User: The target is an ABC transporter ATP-binding protein.

Target sequence: MPTSFLEIVELPDGRIELRRAEDEGSLVTLDFSEDAKAFLQGQHVEVAKAMLSVGVQMAGRLVEGELEKEEGPRVLH

Starting nanobody, numbered sequentially along its chain: EVQLQASGGGLVQAGGSLRLSCAASRSILDLLWMGWYRQAPGKQRELVASIDLFGITYYPDSVKGRFAISRDNAENTVYLQMNSLKPEDTAVYYCNTLDSDFRKFWGQGTQVTVSS

Predicted structure:
Amino acid sequence: MPTSFLEIVELPDGRIELRRAEDEGSLVTLDFSEDAKAFLQGQHVEVAKAMLSVGVQMAGRLVEGELEKEEGPRVLH
Amino acid sequence: EVQLQASGGGLVQAGGSLRLSCAASRSILDLLWMGWYRQAPGKQRELVASIDLFGITYYPDSVKGRFAISRDNAENTVYLQMNSLKPEDTAVYYCNTLDSDFRKFWGQGTQVTVSS
């Protein structure tokens, strides 16, 4: 079976992307300004991971309590 | 689609330990987040542990310091180590996941019963 895993990469233009390695499909893209990168002293990738982790934890928790109820009966046509 | 199989539940005395397992039907490296919930009779389901794709974990105060979530990528399995168990931890425990398409999948529950 083909395997796929998620990865976080810094693109040549400086954006940070969470993507599927084999599909190269983007899930989330973050674009830090040059001033933000300078303030963070090159730590913007670790900051991006932290931001993504908070969002993913919220999504895992909120979909469980709220969005699952609203998504269950809907079938898009 | 992700199928999850939870196991490891049982009867244990207060103060004891159990380890629950949640085996996934595909690589857990493809998943954004995995979590353990529990539900006791007459209560709302509550999250007791989670781990994200970066290995960052979360625990509510009710279990912090007693429960530990971990993962084994080679076995596609997530574990919940439960220590210092109390009768209040008695519940059906469920694992679930959030996949890369932001869809949730649930395993069947495993019963944990803590006797005094």

Expert: The structures and binding effects discussed here are all computed predictions, not measurements.

User: What does L32M+W33E+T57L+Y58K do to the nanobody?

Expert: In CDR1, L32 rests against target L6 and V56, while W33 covers target V56, Q57 and G60 and hydrogen-bonds to Q57. In CDR2, T57 grazes target Q57 and Y58 lies against target R61. The mutant is predicted to bind worse, so the starting design remains the baseline. It has no reliable modeled pose. A lysine near target R61 may be repelled, but no replacement can be singled out.

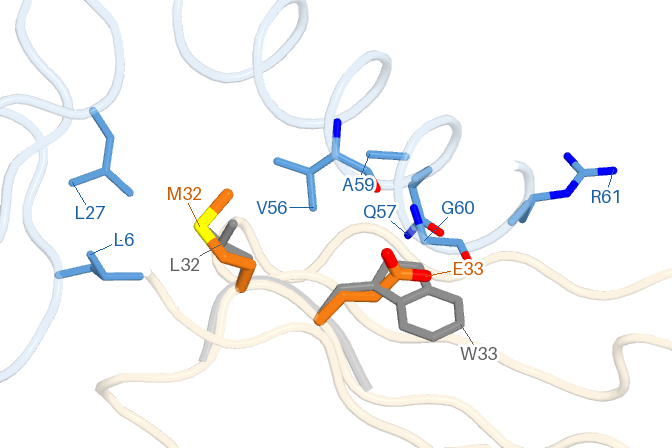
W33E and L32M laid onto the earlier pose near target L6, V56, Q57 and G60, with old side chains gray, new ones orange and target residues blue. Here and below, any dashes link polar atoms that lie close in one sampled model; some don't hold up in repeat predictions, and the text doesn't count them.

User: What about I56V?

Expert: I56 in CDR2 hydrogen-bonds to target Q57 through its backbone. Predicted affinity is about the same, and the baseline stays. Valine keeps that bond, which probably has little need of the extra methyl group. Elsewhere, binder D30 loses touch with target S4.

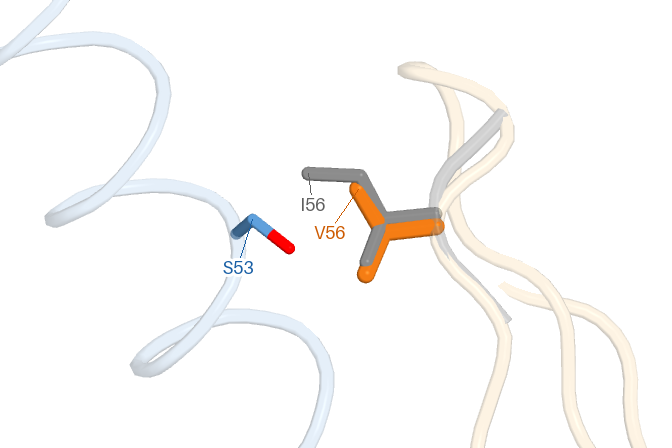
I56V beside target S53.

User: And S50Y?

Expert: S50 in CDR2 hydrogen-bonds to target Q57. This mutant is expected to be a weaker binder and is dropped. Its placement is uncertain, but a tyrosine ring may be too large where a small hydroxyl side chain meets the target helix.

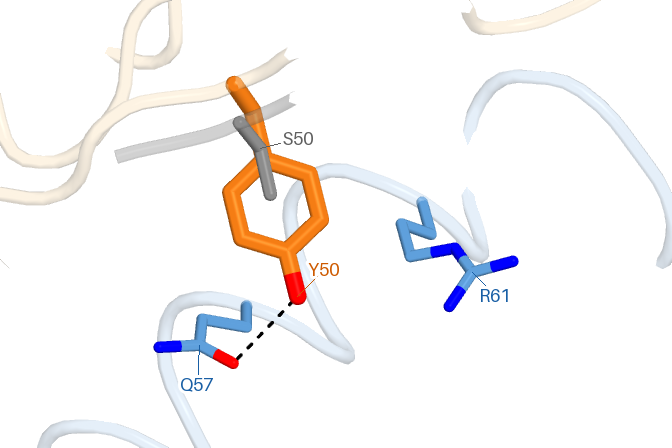
S50Y with target Q57 and R61.

User: How does K104T fare?

Expert: K104 in CDR3 hydrogen-bonds to the backbone of target G60 and leans on target V63. Threonine is inferior by the score, so lysine stays. No dependable pose emerges; threonine is plausibly too short to reach that backbone.

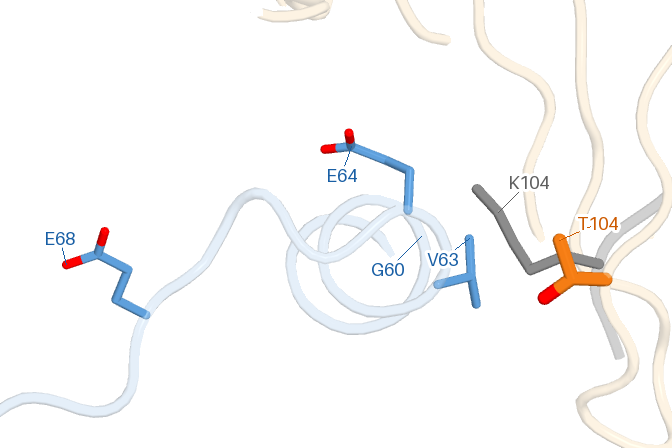
K104T with target G60, V63 and E64.

User: What happens with D30S?

Expert: D30 in CDR1 touches target S4 and hydrogen-bonds to the backbone of target F5. The mutant is predicted to bind better and becomes the baseline. Serine only brushes target S4, F5 and L6, so the contacts do not explain the gain. A neutral residue may be easier to accommodate beside this loop.

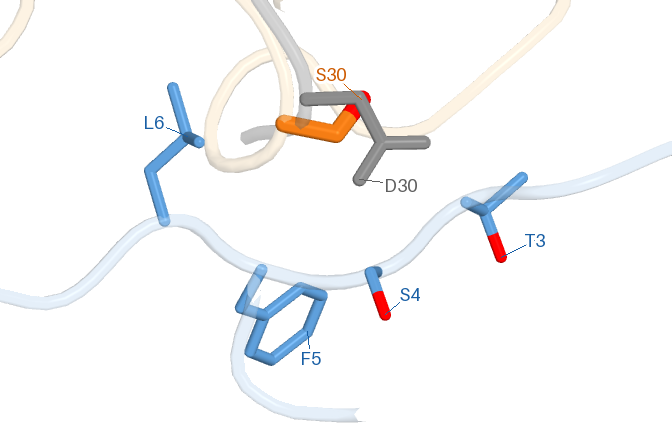
D30S beside target S4, F5 and L6.

User: What about R26N+L32Q+F54L+I56L?

Expert: R26 in CDR1 has no lasting target contact, and L32 meets target L6 and V56. In CDR2, F54 lies along target K49, L52 and S53, and I56 makes its backbone bond to target Q57. Predicted affinity is far lower, and the baseline holds. The complex cannot be modeled with confidence. Polar glutamine in a hydrophobic patch is one suspect, though the other replacements may contribute.

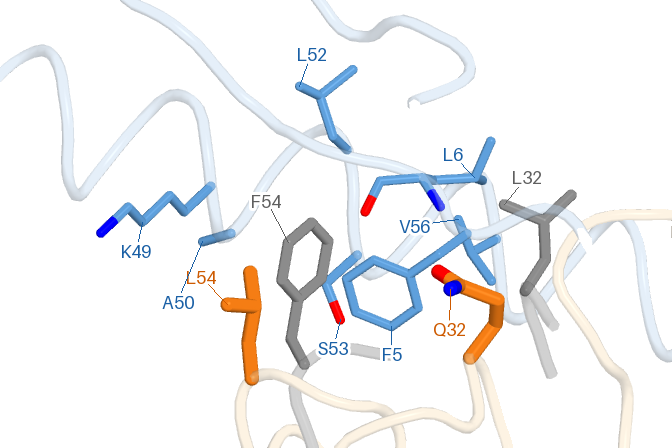
F54L and L32Q with target L6, K49, L52, S53 and V56.

User: How does L53F compare?

Expert: L53 in CDR2 nestles against target L6, L18 and V56. The score is essentially level, so leucine stays. Phenylalanine retains only L6. Meanwhile, binder S100 loses target L6, and binder K104 gains a hydrogen bond to the backbone of target L62. These shifts may offset one another.

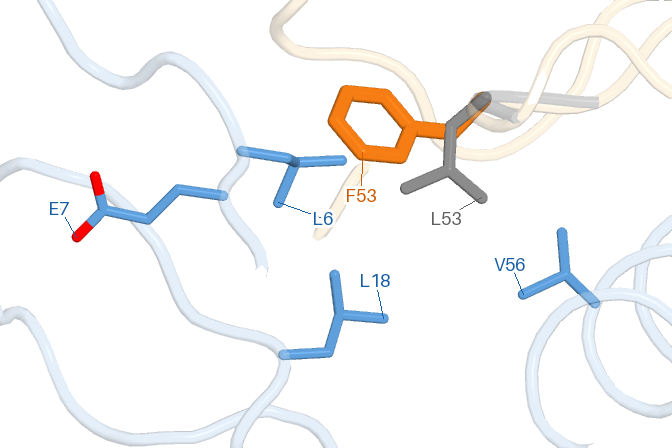
L53F with target L6, L18 and V56.

User: And L32I?

Expert: L32 bridges the target's strand residue L6 and helix residue V56. The mutant is expected to be a weaker binder and is set aside. It yields no trustworthy pose. Isoleucine is similarly hydrophobic but branches nearer the backbone, which suggests that shape matters here.

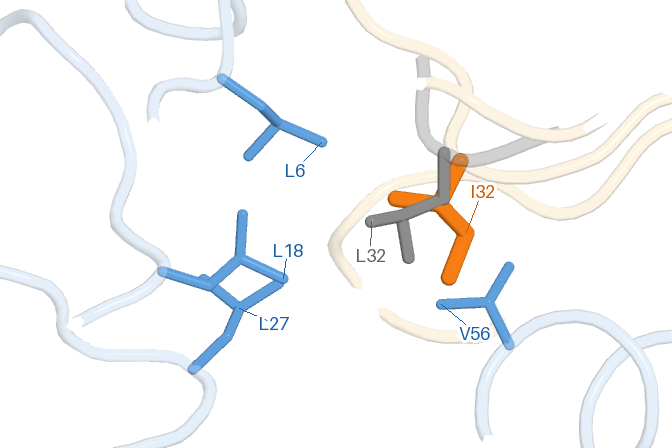
L32I among target L6, L18, L27 and V56.

User: What does S27A+S30G+S50T+L53I do?

Expert: In CDR1, S27 touches target F5 and S30 skims target S4, F5 and L6. In CDR2, S50 bonds to target Q57 and L53 contacts target L6, L18 and V56. The combination is predicted to bind worse, leaving the baseline in place. With no settled pose, the cause is open: glycine might loosen CDR1, or the newly branched side chains might crowd the interface.

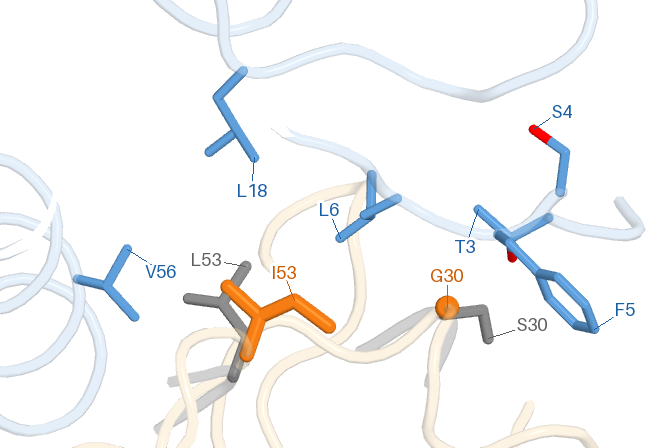
L53I and S30G with target S4, F5, L6, L18 and V56.

User: What about Y58D?

Expert: Y58 in CDR2 lays its ring against target R61. Predicted affinity is higher, and this mutant becomes the baseline. Aspartate forms a salt bridge with R61, so an opposite charge appears to suit this arginine better than an aromatic ring does.

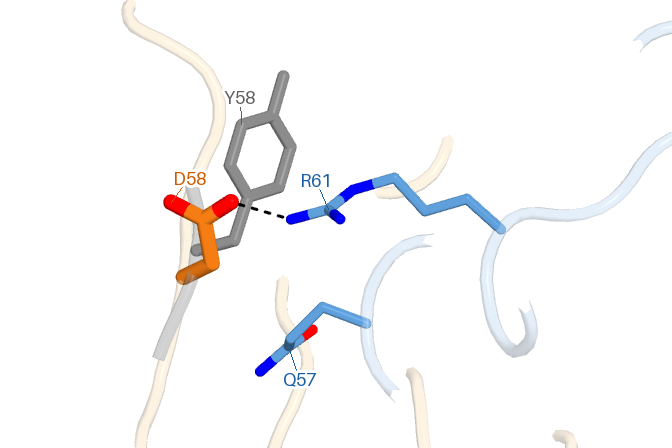
Y58D with target Q57 and R61.

User: How does S30N+I51N+L53F+L98H fare?

Expert: S30 now touches target T3, I51 in CDR2 grazes target Q57, L53 meets target L6, L18 and V56, and L98 in CDR3 sits against target A59 and G60. The mutant is far inferior by the score and is discarded. Its pose is unresolved. L53F was tolerated alone, which points toward the other replacements or the combination. Asparagine at 51 could disturb the nanobody's core, and histidine may fit poorly against target A59.

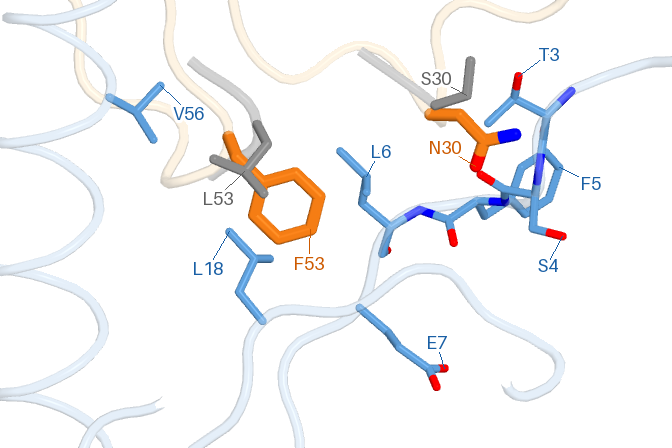
L53F and S30N laid onto the earlier pose near target T3, L6, L18 and V56.

User: And S30K+F54W+I56L+S100G?

Expert: S30 contacts target T3, F54 rests on target I8, K49, L52 and S53, and I56 bonds to target Q57. S100 in CDR3 touches target L6 and hydrogen-bonds to target R20 through both backbone and side chain. This is expected to be a much weaker binder, so the baseline stands. No convincing pose is found. Glycine removes a hydroxyl that engaged R20, and tryptophan may crowd the helix, but neither effect is isolated.

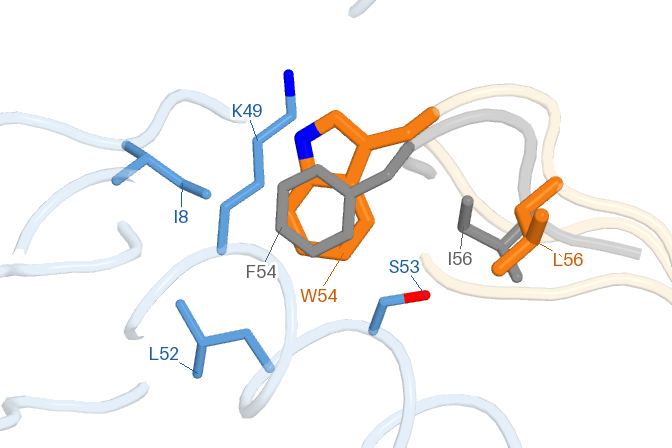
F54W and I56L with target I8, K49, L52 and S53.

User: What happens with F102W?

Expert: F102 in CDR3 only just reaches target L27. The mutant is predicted to bind better and takes over as the baseline. Tryptophan settles against target L27, V28 and A59, its larger ring probably covering hydrophobic surface that phenylalanine left exposed.

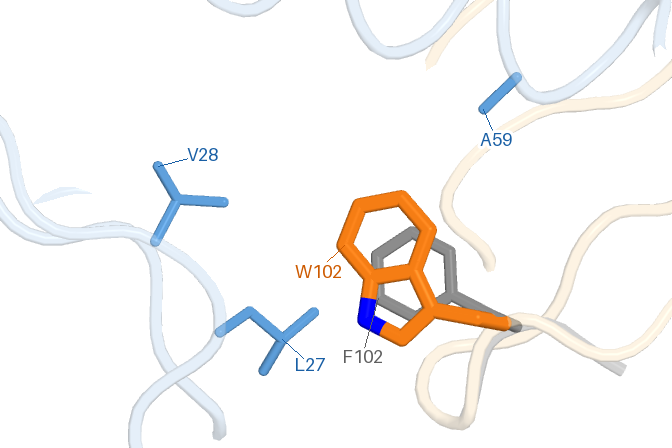
F102W with target L27, V28 and A59.

User: What about L32F+D58S+L98M+D101F?

Expert: L32 contacts target L6, L27 and V56, and L98 contacts target A59 and G60. D58 forms a salt bridge with target R61, as D101 in CDR3 does with target R20. Predicted affinity is much lower, and none of this is kept.

F32 adds target L18, but S58 merely skims target Q57 and R61, M98 keeps only target A59, and F101 just lies against target R20. Binder W102 also loses target V28 and A59, and binder K104 loses its bond to target L62. The missing salt bridges are a likely cause, although the larger side chains may also shift the fit.

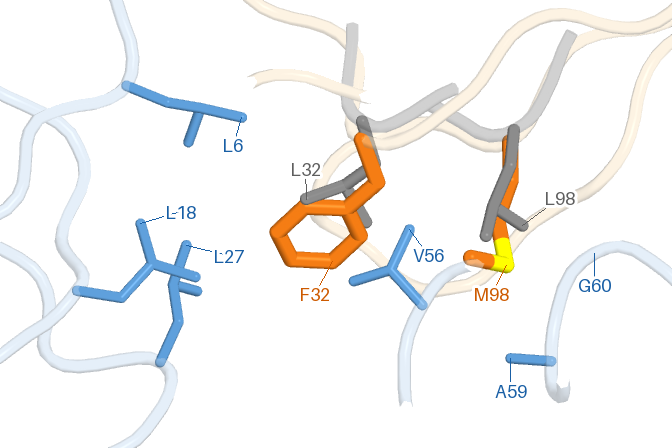
L32F and L98M with target L6, L18, L27, V56, A59 and G60.

User: How does S100D compare?

Expert: S100 touches target L6 and hydrogen-bonds to target R20. The mutant is predicted to bind about equally well, so the baseline is unchanged. Aspartate keeps the L6 contact and the backbone bond while adding a salt bridge to R20. Binder D101 already pairs with that arginine, so another negative charge may add little.

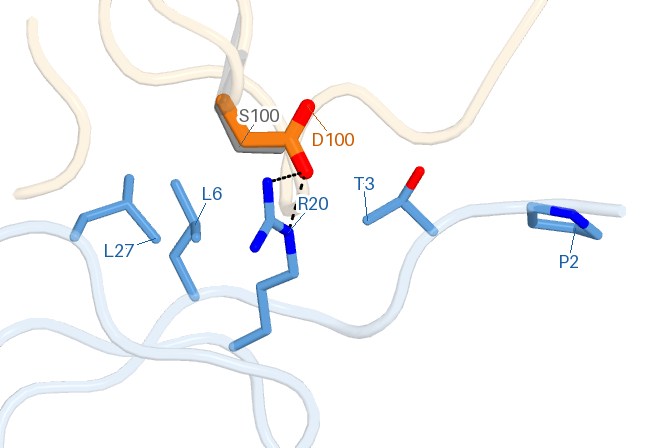
S100D with target L6, R20 and L27.

User: And L29R+W33V+I56V+S100D?

Expert: L29 in CDR1 rests on target F5 and makes a backbone-to-backbone hydrogen bond with target L6. W33 covers target V56, Q57 and G60 and bonds to Q57. I56 bonds to target Q57 too, and S100 engages target L6 and R20. The mutant is superior by the score, and all these replacements enter the baseline.

R29 and binder V56 preserve their predecessors' contacts, while V33 only brushes target V56 and G60. D100 lies against target R20 in a salt bridge, without the backbone bond or the L6 contact. Elsewhere, binder S27 gains a hydrogen bond to the backbone of target S4, S30 touches that same serine, and D52 bonds to target Q57. Binder L53 loses target V56, and W102 loses target A59.

I56V and S100D were each neutral alone, so the gain may come from L29R, W33V or the combination. Perhaps a smaller residue at 33 lets the loops settle differently.

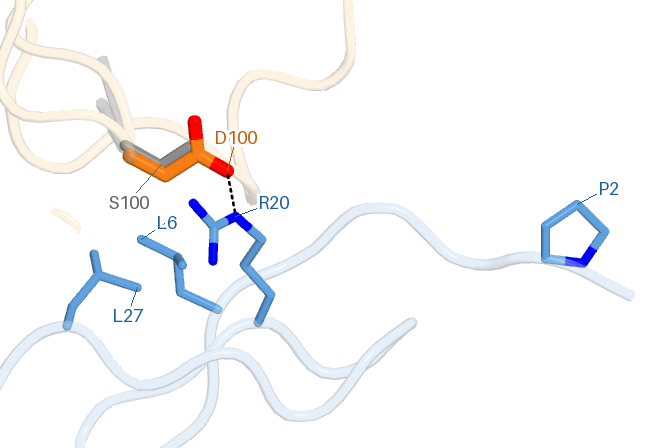
S100D with target P2, L6, R20 and L27.

User: What does F54I do?

Expert: F54 contacts target I8, K49, L52 and S53. Predicted affinity hardly moves, and phenylalanine stays. Isoleucine keeps only K49 and S53. Binder S27 and S30 also let go of target S4, with S30 touching target T3 instead. The ring's wider reach seems dispensable.

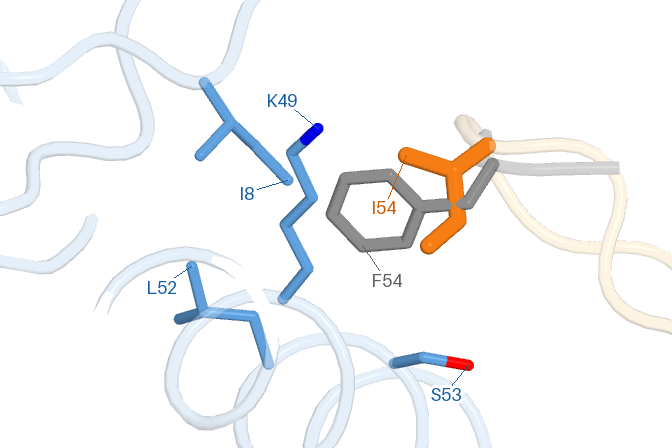
F54I with target I8, K49, L52 and S53.

User: What about T57S?

Expert: T57 in CDR2 makes only glancing contact with target Q57. The mutant is expected to be a comparable binder, and the baseline is retained. Serine has no persistent target contact, so this side chain probably contributes little.

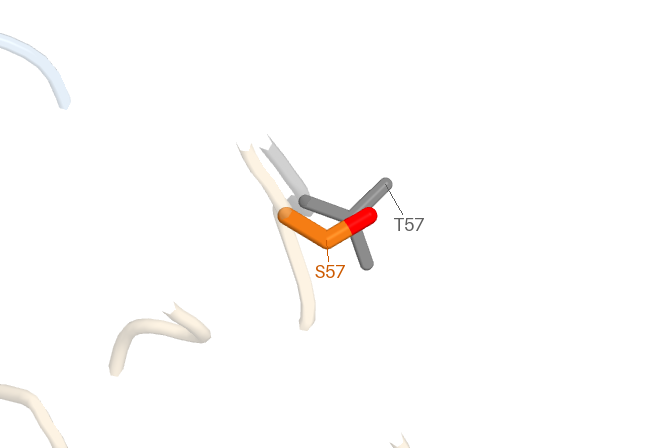
T57S, with no target residue close enough to be drawn.

User: Which design comes out best overall?

Expert: The one carrying L29R+D30S+W33V+I56V+Y58D+S100D+F102W. It is predicted to bind far better than the starting nanobody, though its modeled interface is only moderately confident.

Its sequence: EVQLQASGGGLVQAGGSLRLSCAASRSIRSLLVMGWYRQAPGKQRELVASIDLFGVTDYPDSVKGRFAISRDNAENTVYLQMNSLKPEDTAVYYCNTLDDDWRKFWGQGTQVTVSS

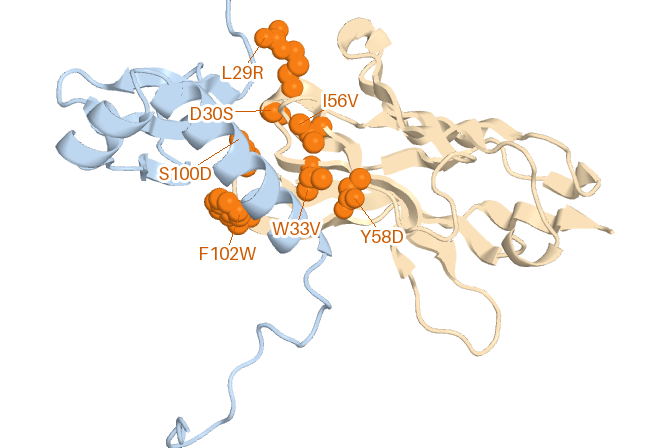
The whole final complex, with the target pale blue, the binder pale orange and side chains that differ from the start as orange spheres.

User: What does this target want from a binder?

Expert: The predictions favor hydrophobic side chains against the target's strands and neighboring helix, with acidic partners for its arginines. Binder L32 suits target L6, L27 and V56, and tryptophan at 102 does better than phenylalanine against target L27 and V28. Binder L53, F54 and L98 add further packing, with some latitude at 53 and 54. Aspartate at 58 pairs with target R61, and aspartate at 101 with target R20. Another at 100 is tolerated but brings no gain alone.

The models also favor a small polar residue at binder position 50 for target Q57, a long lysine at 104 to reach the backbone of target G60 and L62, and serine over aspartate at 30. Binder positions 29 and 56 hydrogen-bond through their backbones and can accept other side chains, while 33 need not be large.

The predictions argue against tyrosine at 50, isoleucine at 32 and threonine at 104, each unfavorable alone. Giving up the salt bridges or putting polar residues into the hydrophobic contacts also looks risky, though that evidence comes only from combined replacements.